# Side-chain swaps in a minibinder against a Listeria RHS repeat protein

The target, from an RHS repeat protein of Listeria monocytogenes: KYTYDSNDDVKTATSKDGTSKFTYNKFGDVLSAKDATGETLKYEYDTIGRKTALIYPDNTRVSYRYSDANLLTDVIESDGK

The starting 88-residue minibinder: SRREAYRRLARLLIRALAYMLLAAARTRSPRKRERKIRRALRNLADIAREGGISPEEVREIFEEEGRAMGASPEVVEELIRRAEEAIR

Structure prediction before any mutation:
């Protein structure tokens, strides 16, 4: 079973295992996913929509950097570090 | 572990994205439909690659969600092909 936000993106998904929740920015990029136990993934994006961070449920961060030519140049894992 | 937690959450996200893709295929406006599909495919491919989620797992998810919402087999297969291509 699914519910939707005002942009027709899935806000919740409910199964026998509980309810998962999802959020998005206004461009439809995934900002967060939370499972029924409360564990959460988070994403960050720059102003042109490129992913700049992934944050694991333990708050460890992976950062992504890009060149002026839009090429991924760095992937930096941090807890944070 | 961190990887296990990620894979579990990634599978939930991919399932939601597969549903969104199947629903988007029903959008009447071709421009709006393709925009929704391309955006959701980009998200799905990135998440699957980061989580090490196999193309076969992705196919299974699309087939399950397609059956659940009564999507035509042709639409389901087309979206699977696009997802596999996007994951590379």
């Amino acid at each position: 079973k699914y519910t939707y936000d005002s942009n027709d993106d899935v806000k919740t998904a409910t199964s026998k295992d509980g309810t998962s929740k999802f959020t998005y920015n206004k461009f439809g990029d995934v900002l967060s996913a939370k499972d029924a136990t409360g564990e959460t993934l988070k994403y960050e994006y720059d102003t042109i929509g490129r992913k700049t961070a992934l944050i694991y449920p333990d708050n460890t961060r992976v950062s992504y950097r890009y060149s002026d030519a839009n090429l991924l140049t760095d992937v930096i894992e941090s807890d944070g570090k | 572990s961190r990887r296990e937690a990620y894979r579990r959450l990634a599978r939930l996200l991919i399932r939601a994205l597969a549903y969104m893709l199947l629903a988007a295929a029903r959008t009447r406006s071709p421009r709006k439909r393709e925009r929704k599909i391309r955006r959701a495919l980009r998200n799905l491919a990135d998440i699957a690659r980061e989580g090490g989620i196999s193309p076969e797992e992705v196919r299974e998810i699309f087939e399950e969600e397609g059956r659940a919402m009564g999507a035509s087999p042709e639409v389901v297969e087309e979206l699977i092909r696009r997802a596999e291509e996007a994951i590379r």

The site is a face of β-strands and their connecting loops, rich in aromatic and acidic residues. Binder helix 1 lies across the strands, helix 2 meets the loop around target Gly28, and helix 3 reaches target Tyr2.

All structures and binding outcomes here come from computation, not experiment. Each mutant is built on and compared with the baseline, the best design up to that point. Swaps always refer to binder residues.

## Helix 1 and the neighboring loops

The first mutant is Tyr6Ile + Leu13Tyr + Arg39Lys. Tyr6 rests on target Leu41, Leu54 and Tyr56, Leu13 on target Phe22, Val30 and Ala33, and Arg39 on target Gly28. The combination is expected to reduce affinity sharply, and no reliable complex is modelled. Tyrosine may crowd position 13, but the swaps cannot be separated.

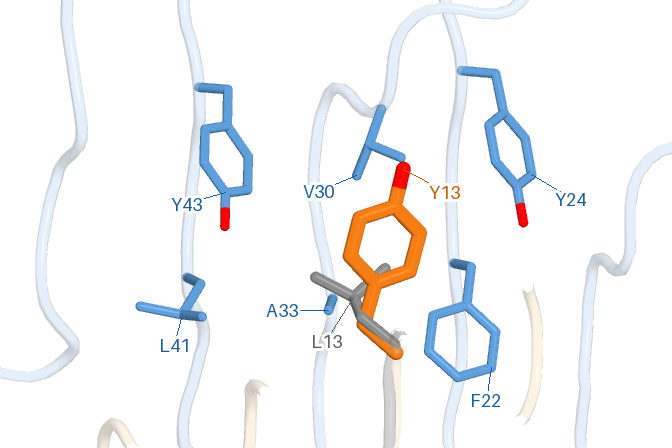
Leu13Tyr, overlaid on the baseline pose near target Phe22, Val30 and Ala33, with the old side chain gray, the new one orange and target residues blue. Throughout, dashed lines are the polar contacts of just the one model drawn; only those that persist from model to model count as bonds in the text.

Tyr6Glu + Arg8Val + Leu13Ala alters the same two hydrophobic anchors, along with Arg8, which forms salt bridges to target Asp35 and Glu39. It underperforms badly in silico, with no dependable pose. A charge in a nonpolar patch, lost ion pairs and a cavity at position 13 could each contribute.

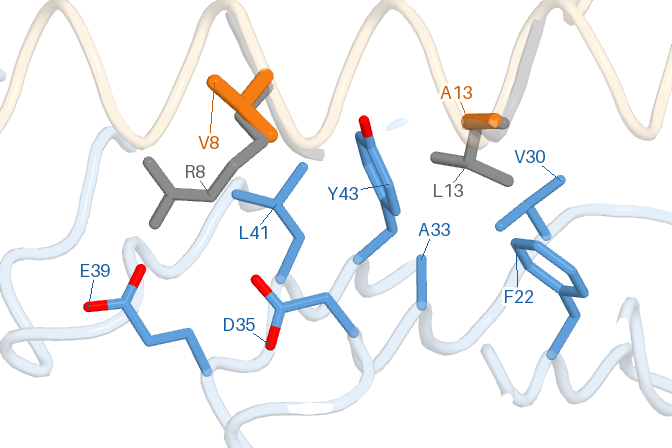
Leu13Ala and Arg8Val, overlaid on the baseline pose near target Phe22, Val30, Asp35 and Glu39.

Leu13Ile + Tyr19Met + Met20Arg follows helix 1 toward its far end. There Tyr19 touches target Tyr2 and hydrogen-bonds to Tyr4, while Met20 lies against target Asp9 and Val10. The set is computed to be favorable and becomes the baseline. Ile13 contacts target Val30, Ala33 and Tyr43, and Met19 meets target Tyr2 and Val10. Arg20 forms a salt bridge with target Asp9 and a hydrogen bond to the Phe27 backbone. Placing a cation beside this acidic loop plausibly helps, though no swap is isolated.

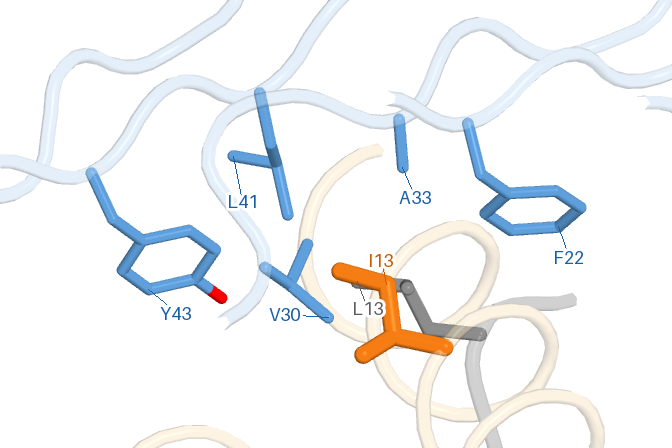
Leu13Ile beside target Phe22, Val30, Ala33 and Tyr43.

Arg20Tyr alone replaces the side chain that now engages target Asp9, Phe27 and Gly28. It is computed to be strongly unfavorable, and the binder's placement becomes uncertain. Methionine is uncharged yet gives a defined pose here, so the rigid ring may be a problem as well as the lost charge.

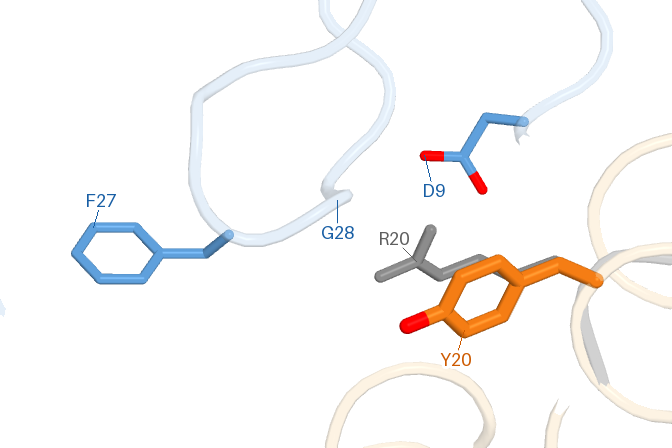
Arg20Tyr, overlaid on the baseline pose near target Asp9, Phe27 and Gly28.

In Met19Val + Lys36Arg + Asn43Gln, the outgoing Met19 touches target Tyr2 and Val10, and Lys36 has no persistent partner. Asn43 lies against target Asp29 and hydrogen-bonds to Tyr45 and the Val30 backbone. This mutant is expected to enhance affinity and is carried forward. Val19 keeps methionine's partners, Arg36 pairs with target Asp9, and Gln43 retains the backbone bond while also resting on Val30. The added ion pair or glutamine's longer reach may account for the gain.

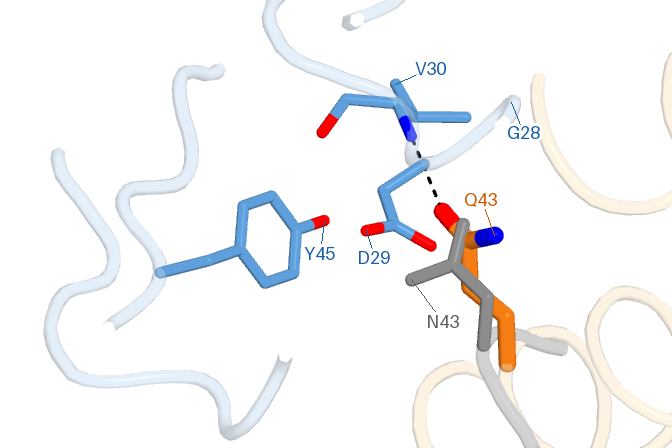
Asn43Gln beside target Gly28, Asp29, Val30 and Tyr45.

## The hydrophobic face of helix 1

Leu9Ile + Leu12Arg + Ala16Tyr changes successive helical turns. Leu9 sits among target Lys34, Asp35, Glu39, Leu41 and Pro57, Leu12 meets target Phe22 and Asp35, and Ala16 faces target Val10 and Phe22. Affinity is expected to fall steeply, and no trustworthy pose emerges. A ring in place of alanine might lift the helix off the sheet, although either other swap could be responsible.

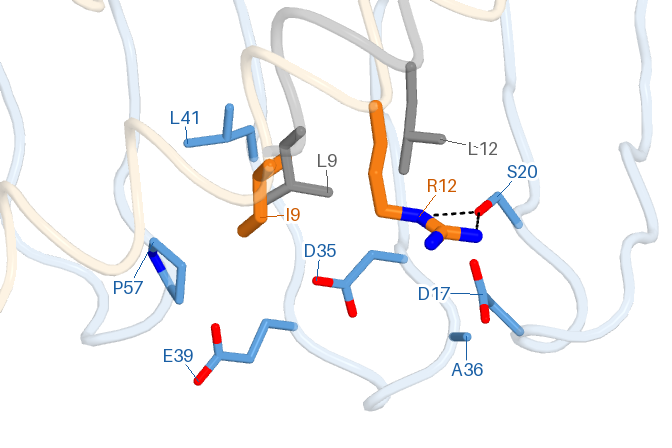
Leu9Ile and Leu12Arg near target Ser20, Asp35, Leu41 and Pro57.

Ile13Gln puts an amide where isoleucine contacts target Val30 and Ala33. The mutant underperforms by a wide margin in silico. Gln13 still touches target Phe22 and Ala33 and hydrogen-bonds to Tyr43, but both it and binder Gln43 lose contact with target Val30. One hydrogen bond probably cannot repay the cost of burying a polar group in this nonpolar pocket.

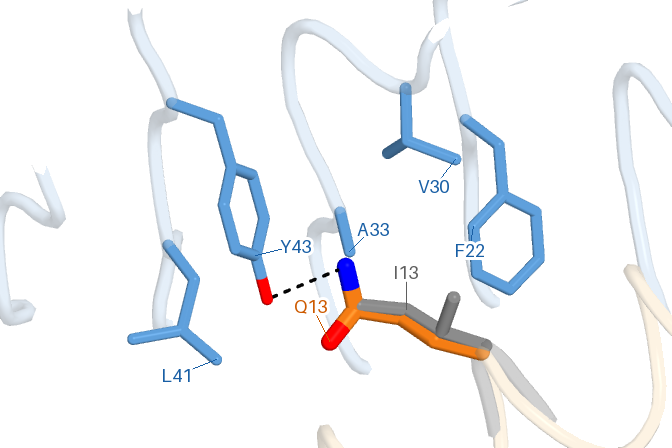
Ile13Gln among target Phe22, Val30, Ala33 and Tyr43.

Tyr6Leu exchanges the ring lying on target Leu41, Leu54 and Tyr56 for an aliphatic side chain. It outperforms the baseline in silico and replaces it. Leu6 keeps the same partners, so its contacts alone do not explain the gain. Nearby, binder Ala5 now meets target Pro57 and binder Arg2 rests against target Asp58, though it loses a salt bridge to Glu77. The smaller residue may let this end of the helix settle closer.

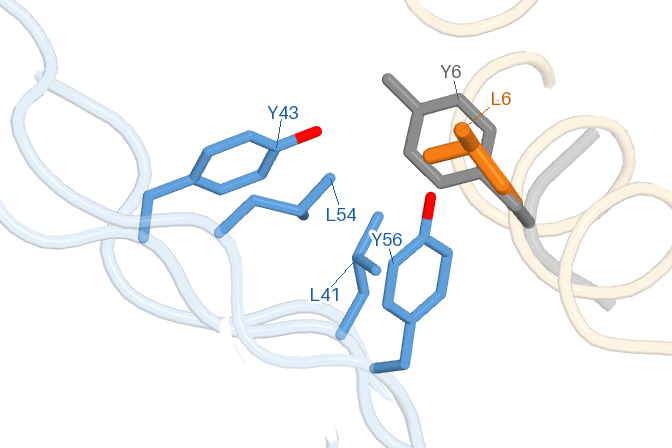
Tyr6Leu beside target Leu41, Tyr43, Leu54 and Tyr56.

## Helix 3 and the ends of helix 1

Glu60Arg reverses a charge on helix 3 that has no lasting contact with the target. The swap is computed to be neutral and is not kept. Arg60 also finds no partner, which likely explains the indifference.

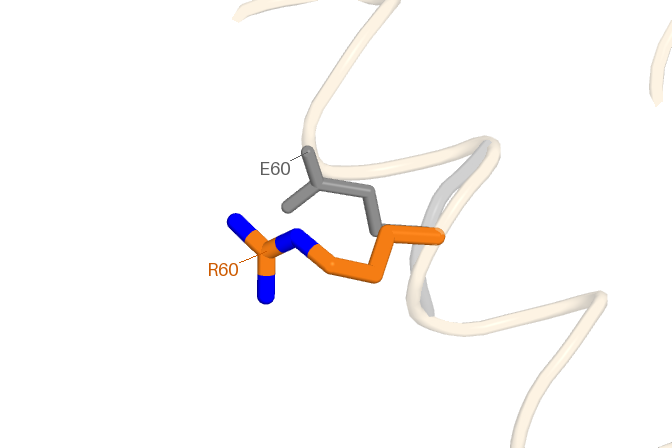
Glu60Arg, with no target residue close enough to draw.

Leu6Ile + Leu9Trp + Arg20Glu spans helix 1. Leu6 and Leu9 both touch target Leu41, and Arg20 pairs with target Asp9 while contacting Tyr24 and Gly28. The mutant is computed to be highly unfavorable and has no well-defined binding mode. Glu20 would be expected to repel target Asp9, and tryptophan may not fit at position 9, but neither effect is tested alone.

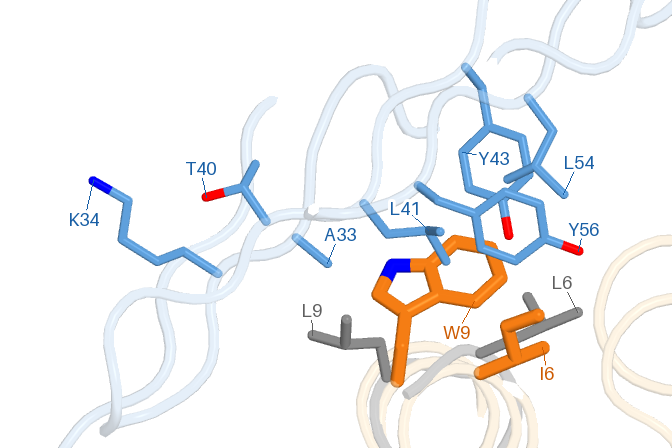
Leu9Trp and Leu6Ile, overlaid on the baseline pose near target Ala33, Leu41, Leu54 and Tyr56.

Val19Met + Ser29Asn + Arg39Pro involves Val19, which meets target Tyr2 and Val10, and Ser29, a loop residue without a regular partner. Arg39 touches target Phe27 and pairs with Asp29. Expected affinity is essentially unchanged, so the baseline stays. Met19 adds target Tyr4, while Asn29 and Pro39 make no sustained contact. The Arg39 salt bridge appears dispensable, unless gains elsewhere mask its loss.

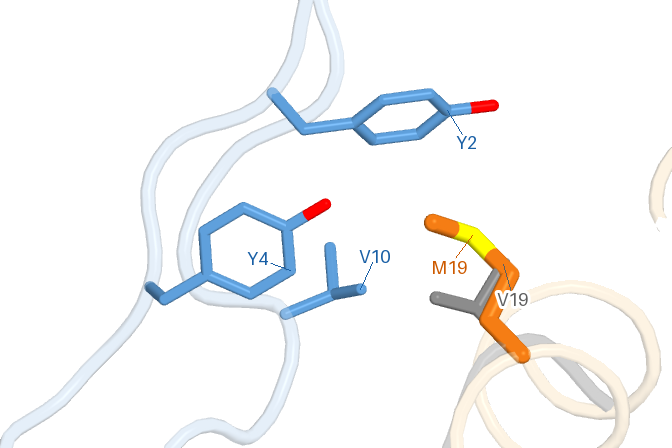
Val19Met beside target Tyr2, Tyr4 and Val10.

Arg2Glu reverses the charge of a residue that lies along target Tyr56 and Thr60 and pairs with Asp58. It performs on par with the baseline in silico and is not adopted. Glu2 still touches target Tyr56 and Asp58, despite sharing the latter's charge. Solvent at the helix tip may screen the repulsion.

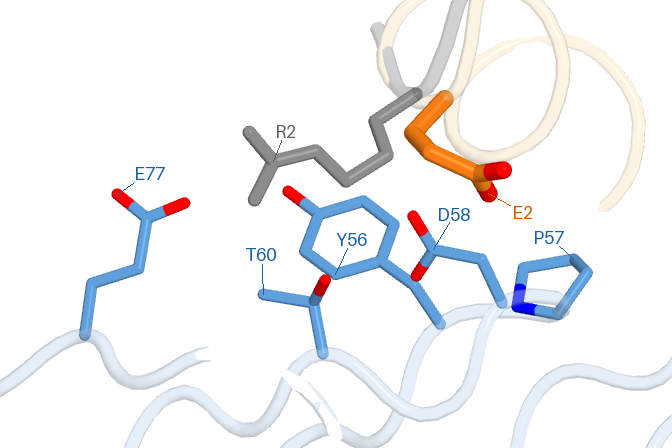
Arg2Glu near target Tyr56, Asp58, Thr60 and Glu77.

## The central helix turns and their flanks

Leu12Trp + Arg15Tyr + Glu50Tyr introduces aromatic rings on helices 1 and 2. Leu12 contacts target Phe22 and Asp35, Arg15 only grazes target Tyr2, and Glu50 pairs with target Lys51 and hydrogen-bonds to Tyr64. A large loss of affinity is expected, with no credible pose. Excess bulk or the missing ion pair could be the cause.

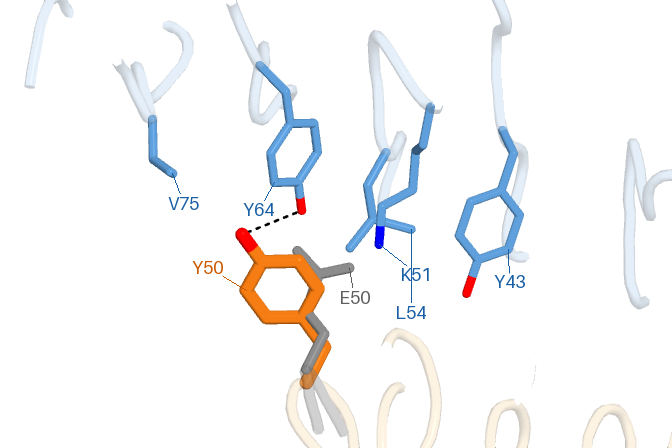
Glu50Tyr near target Tyr43, Lys51, Leu54 and Tyr64.

Ile13Leu + Arg39Lys + Ala68Arg acts on all three helices. Ile13 sits among target Phe22, Val30, Ala33 and Tyr43, Arg39 meets target Phe27 and Asp29, and Ala68 has no stable contact. The set is computed to make little difference and is not retained. Leu13 fills the same pocket, Lys39 hydrogen-bonds to the target Phe27 backbone, and Arg68 reaches target Tyr2. Leucine and isoleucine seem interchangeable here, suggesting that the earlier gain with Leu13Ile owes more to the accompanying swaps.

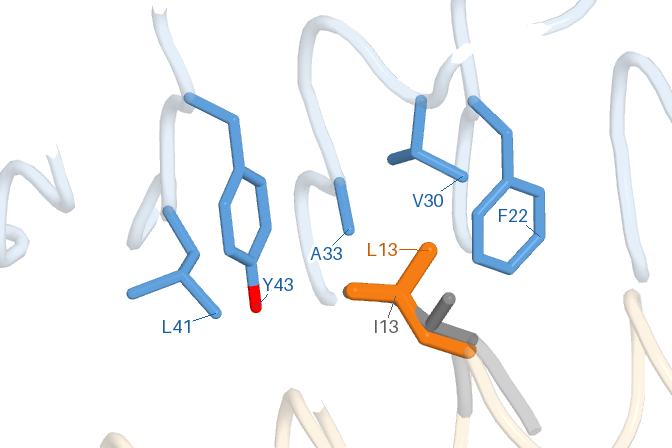
Ile13Leu among target Phe22, Val30, Ala33 and Tyr43.

Ala16Ser + Leu17Ile + Arg20Phe changes alanine's contact with target Val10 and Phe22, leucine's marginal one with target Val30, and arginine's hold on target Asp9 and Gly28. It underperforms severely in silico and cannot be placed with confidence. The result echoes Arg20Tyr, although a hydroxyl in the nonpolar site at position 16 may also cost something.

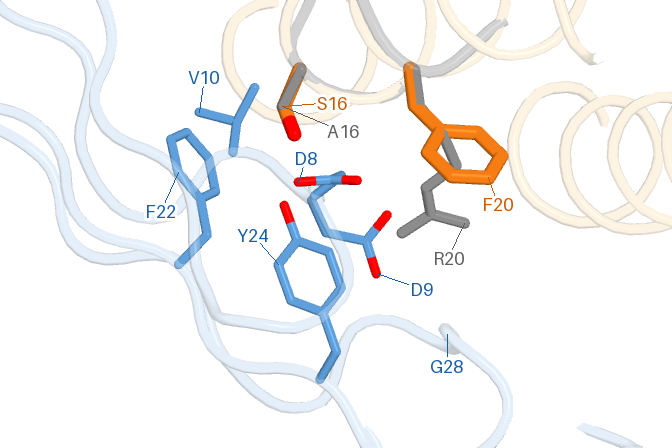
Arg20Phe and Ala16Ser, overlaid on the baseline pose near target Asp9, Val10, Phe22 and Gly28.

Arg2Asn + Ala16Leu + Leu17Met revisits Arg2, beside target Tyr56, Asp58 and Thr60, together with Ala16 over target Val10 and Phe22 and Leu17 at the edge of Val30. It is expected to reduce affinity greatly. Asn2 hydrogen-bonds to target Asp58, Leu16 adds target Tyr2, and Met17 has no consistent partner. Binder Ile13 loses target Tyr43, and binder Gln43 loses its bond to the target Gly28 backbone. Since position 2 tolerates charge reversal, a likelier explanation is that Leu16 wedges the surfaces apart.

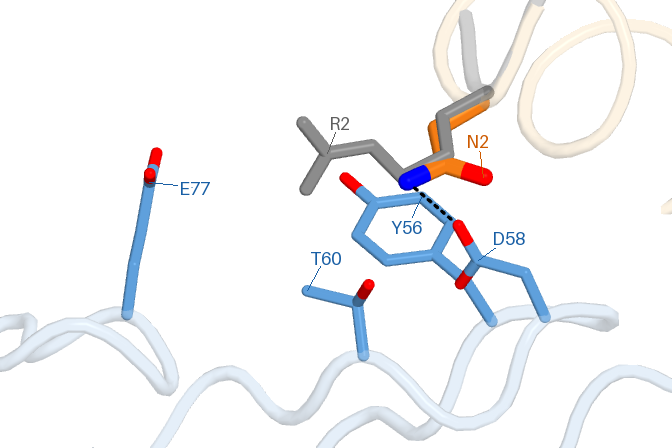
Arg2Asn near target Tyr56, Asp58, Thr60 and Glu77.

Arg8Ala + Ala16Trp + Glu65Met replaces the arginine paired with target Asp35 and Glu39, the alanine facing target Val10 and Phe22, and the glutamate hydrogen-bonded to target Tyr2. The combination is computed to be very unfavorable, leaving the pose unresolved. Tryptophan probably overfills position 16, though the lost polar contacts may matter too.

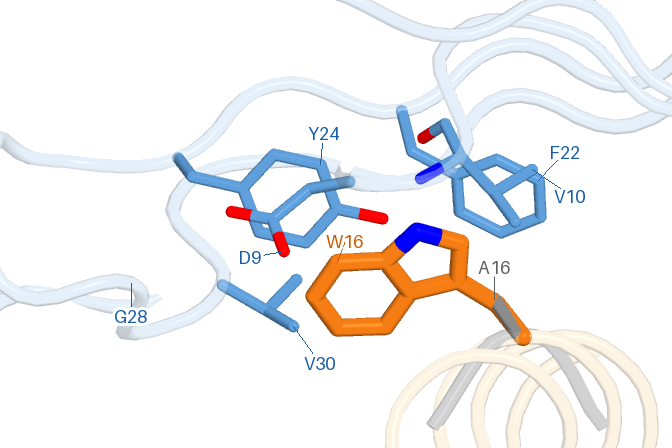
Ala16Trp, overlaid on the baseline pose near target Val10, Phe22, Tyr24 and Val30.

## The complete interface

The best design carries Tyr6Leu + Leu13Ile + Tyr19Val + Met20Arg + Lys36Arg + Asn43Gln. It far outperforms the starting design in silico, and its interface is predicted with confidence.

Its sequence: SRREALRRLARLIIRALAVRLLAAARTRSPRKRERRIRRALRQLADIAREGGISPEEVREIFEEEGRAMGASPEVVEELIRRAEEAIR

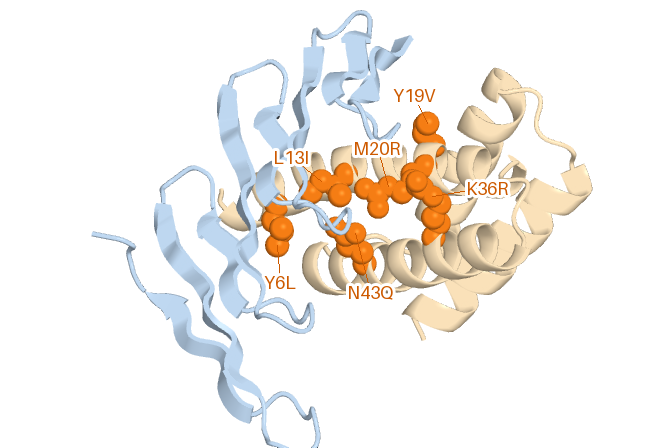
The final complex, with the target pale blue, the binder pale orange and side chains that differ from the start as orange spheres.

The predictions favor an aliphatic stripe along binder helix 1. Position 6 does better with leucine than tyrosine against target Leu41, Leu54 and Tyr56. Position 13 takes isoleucine or leucine against target Phe22, Val30 and Ala33, and position 19 accepts valine or methionine. Leu9, Leu12 and Ala16 are best preserved, since every mutant altering them fares much worse, though always with other swaps present.

Around this stripe, the modelled interface pairs binder Arg20 with target Asp9, binder Arg8 with target Asp35 and Glu39, and binder Asp46 and Glu50 with target Lys51. Binder Gln43 hydrogen-bonds to the backbone of the target's Gly28 to Val30 loop. Positions 2, 39 and 60 appear more permissive. The predictions most clearly disfavor polar glutamine at position 13 and an aromatic ring at position 20, and they suggest avoiding added bulk at positions 9, 12 and 16.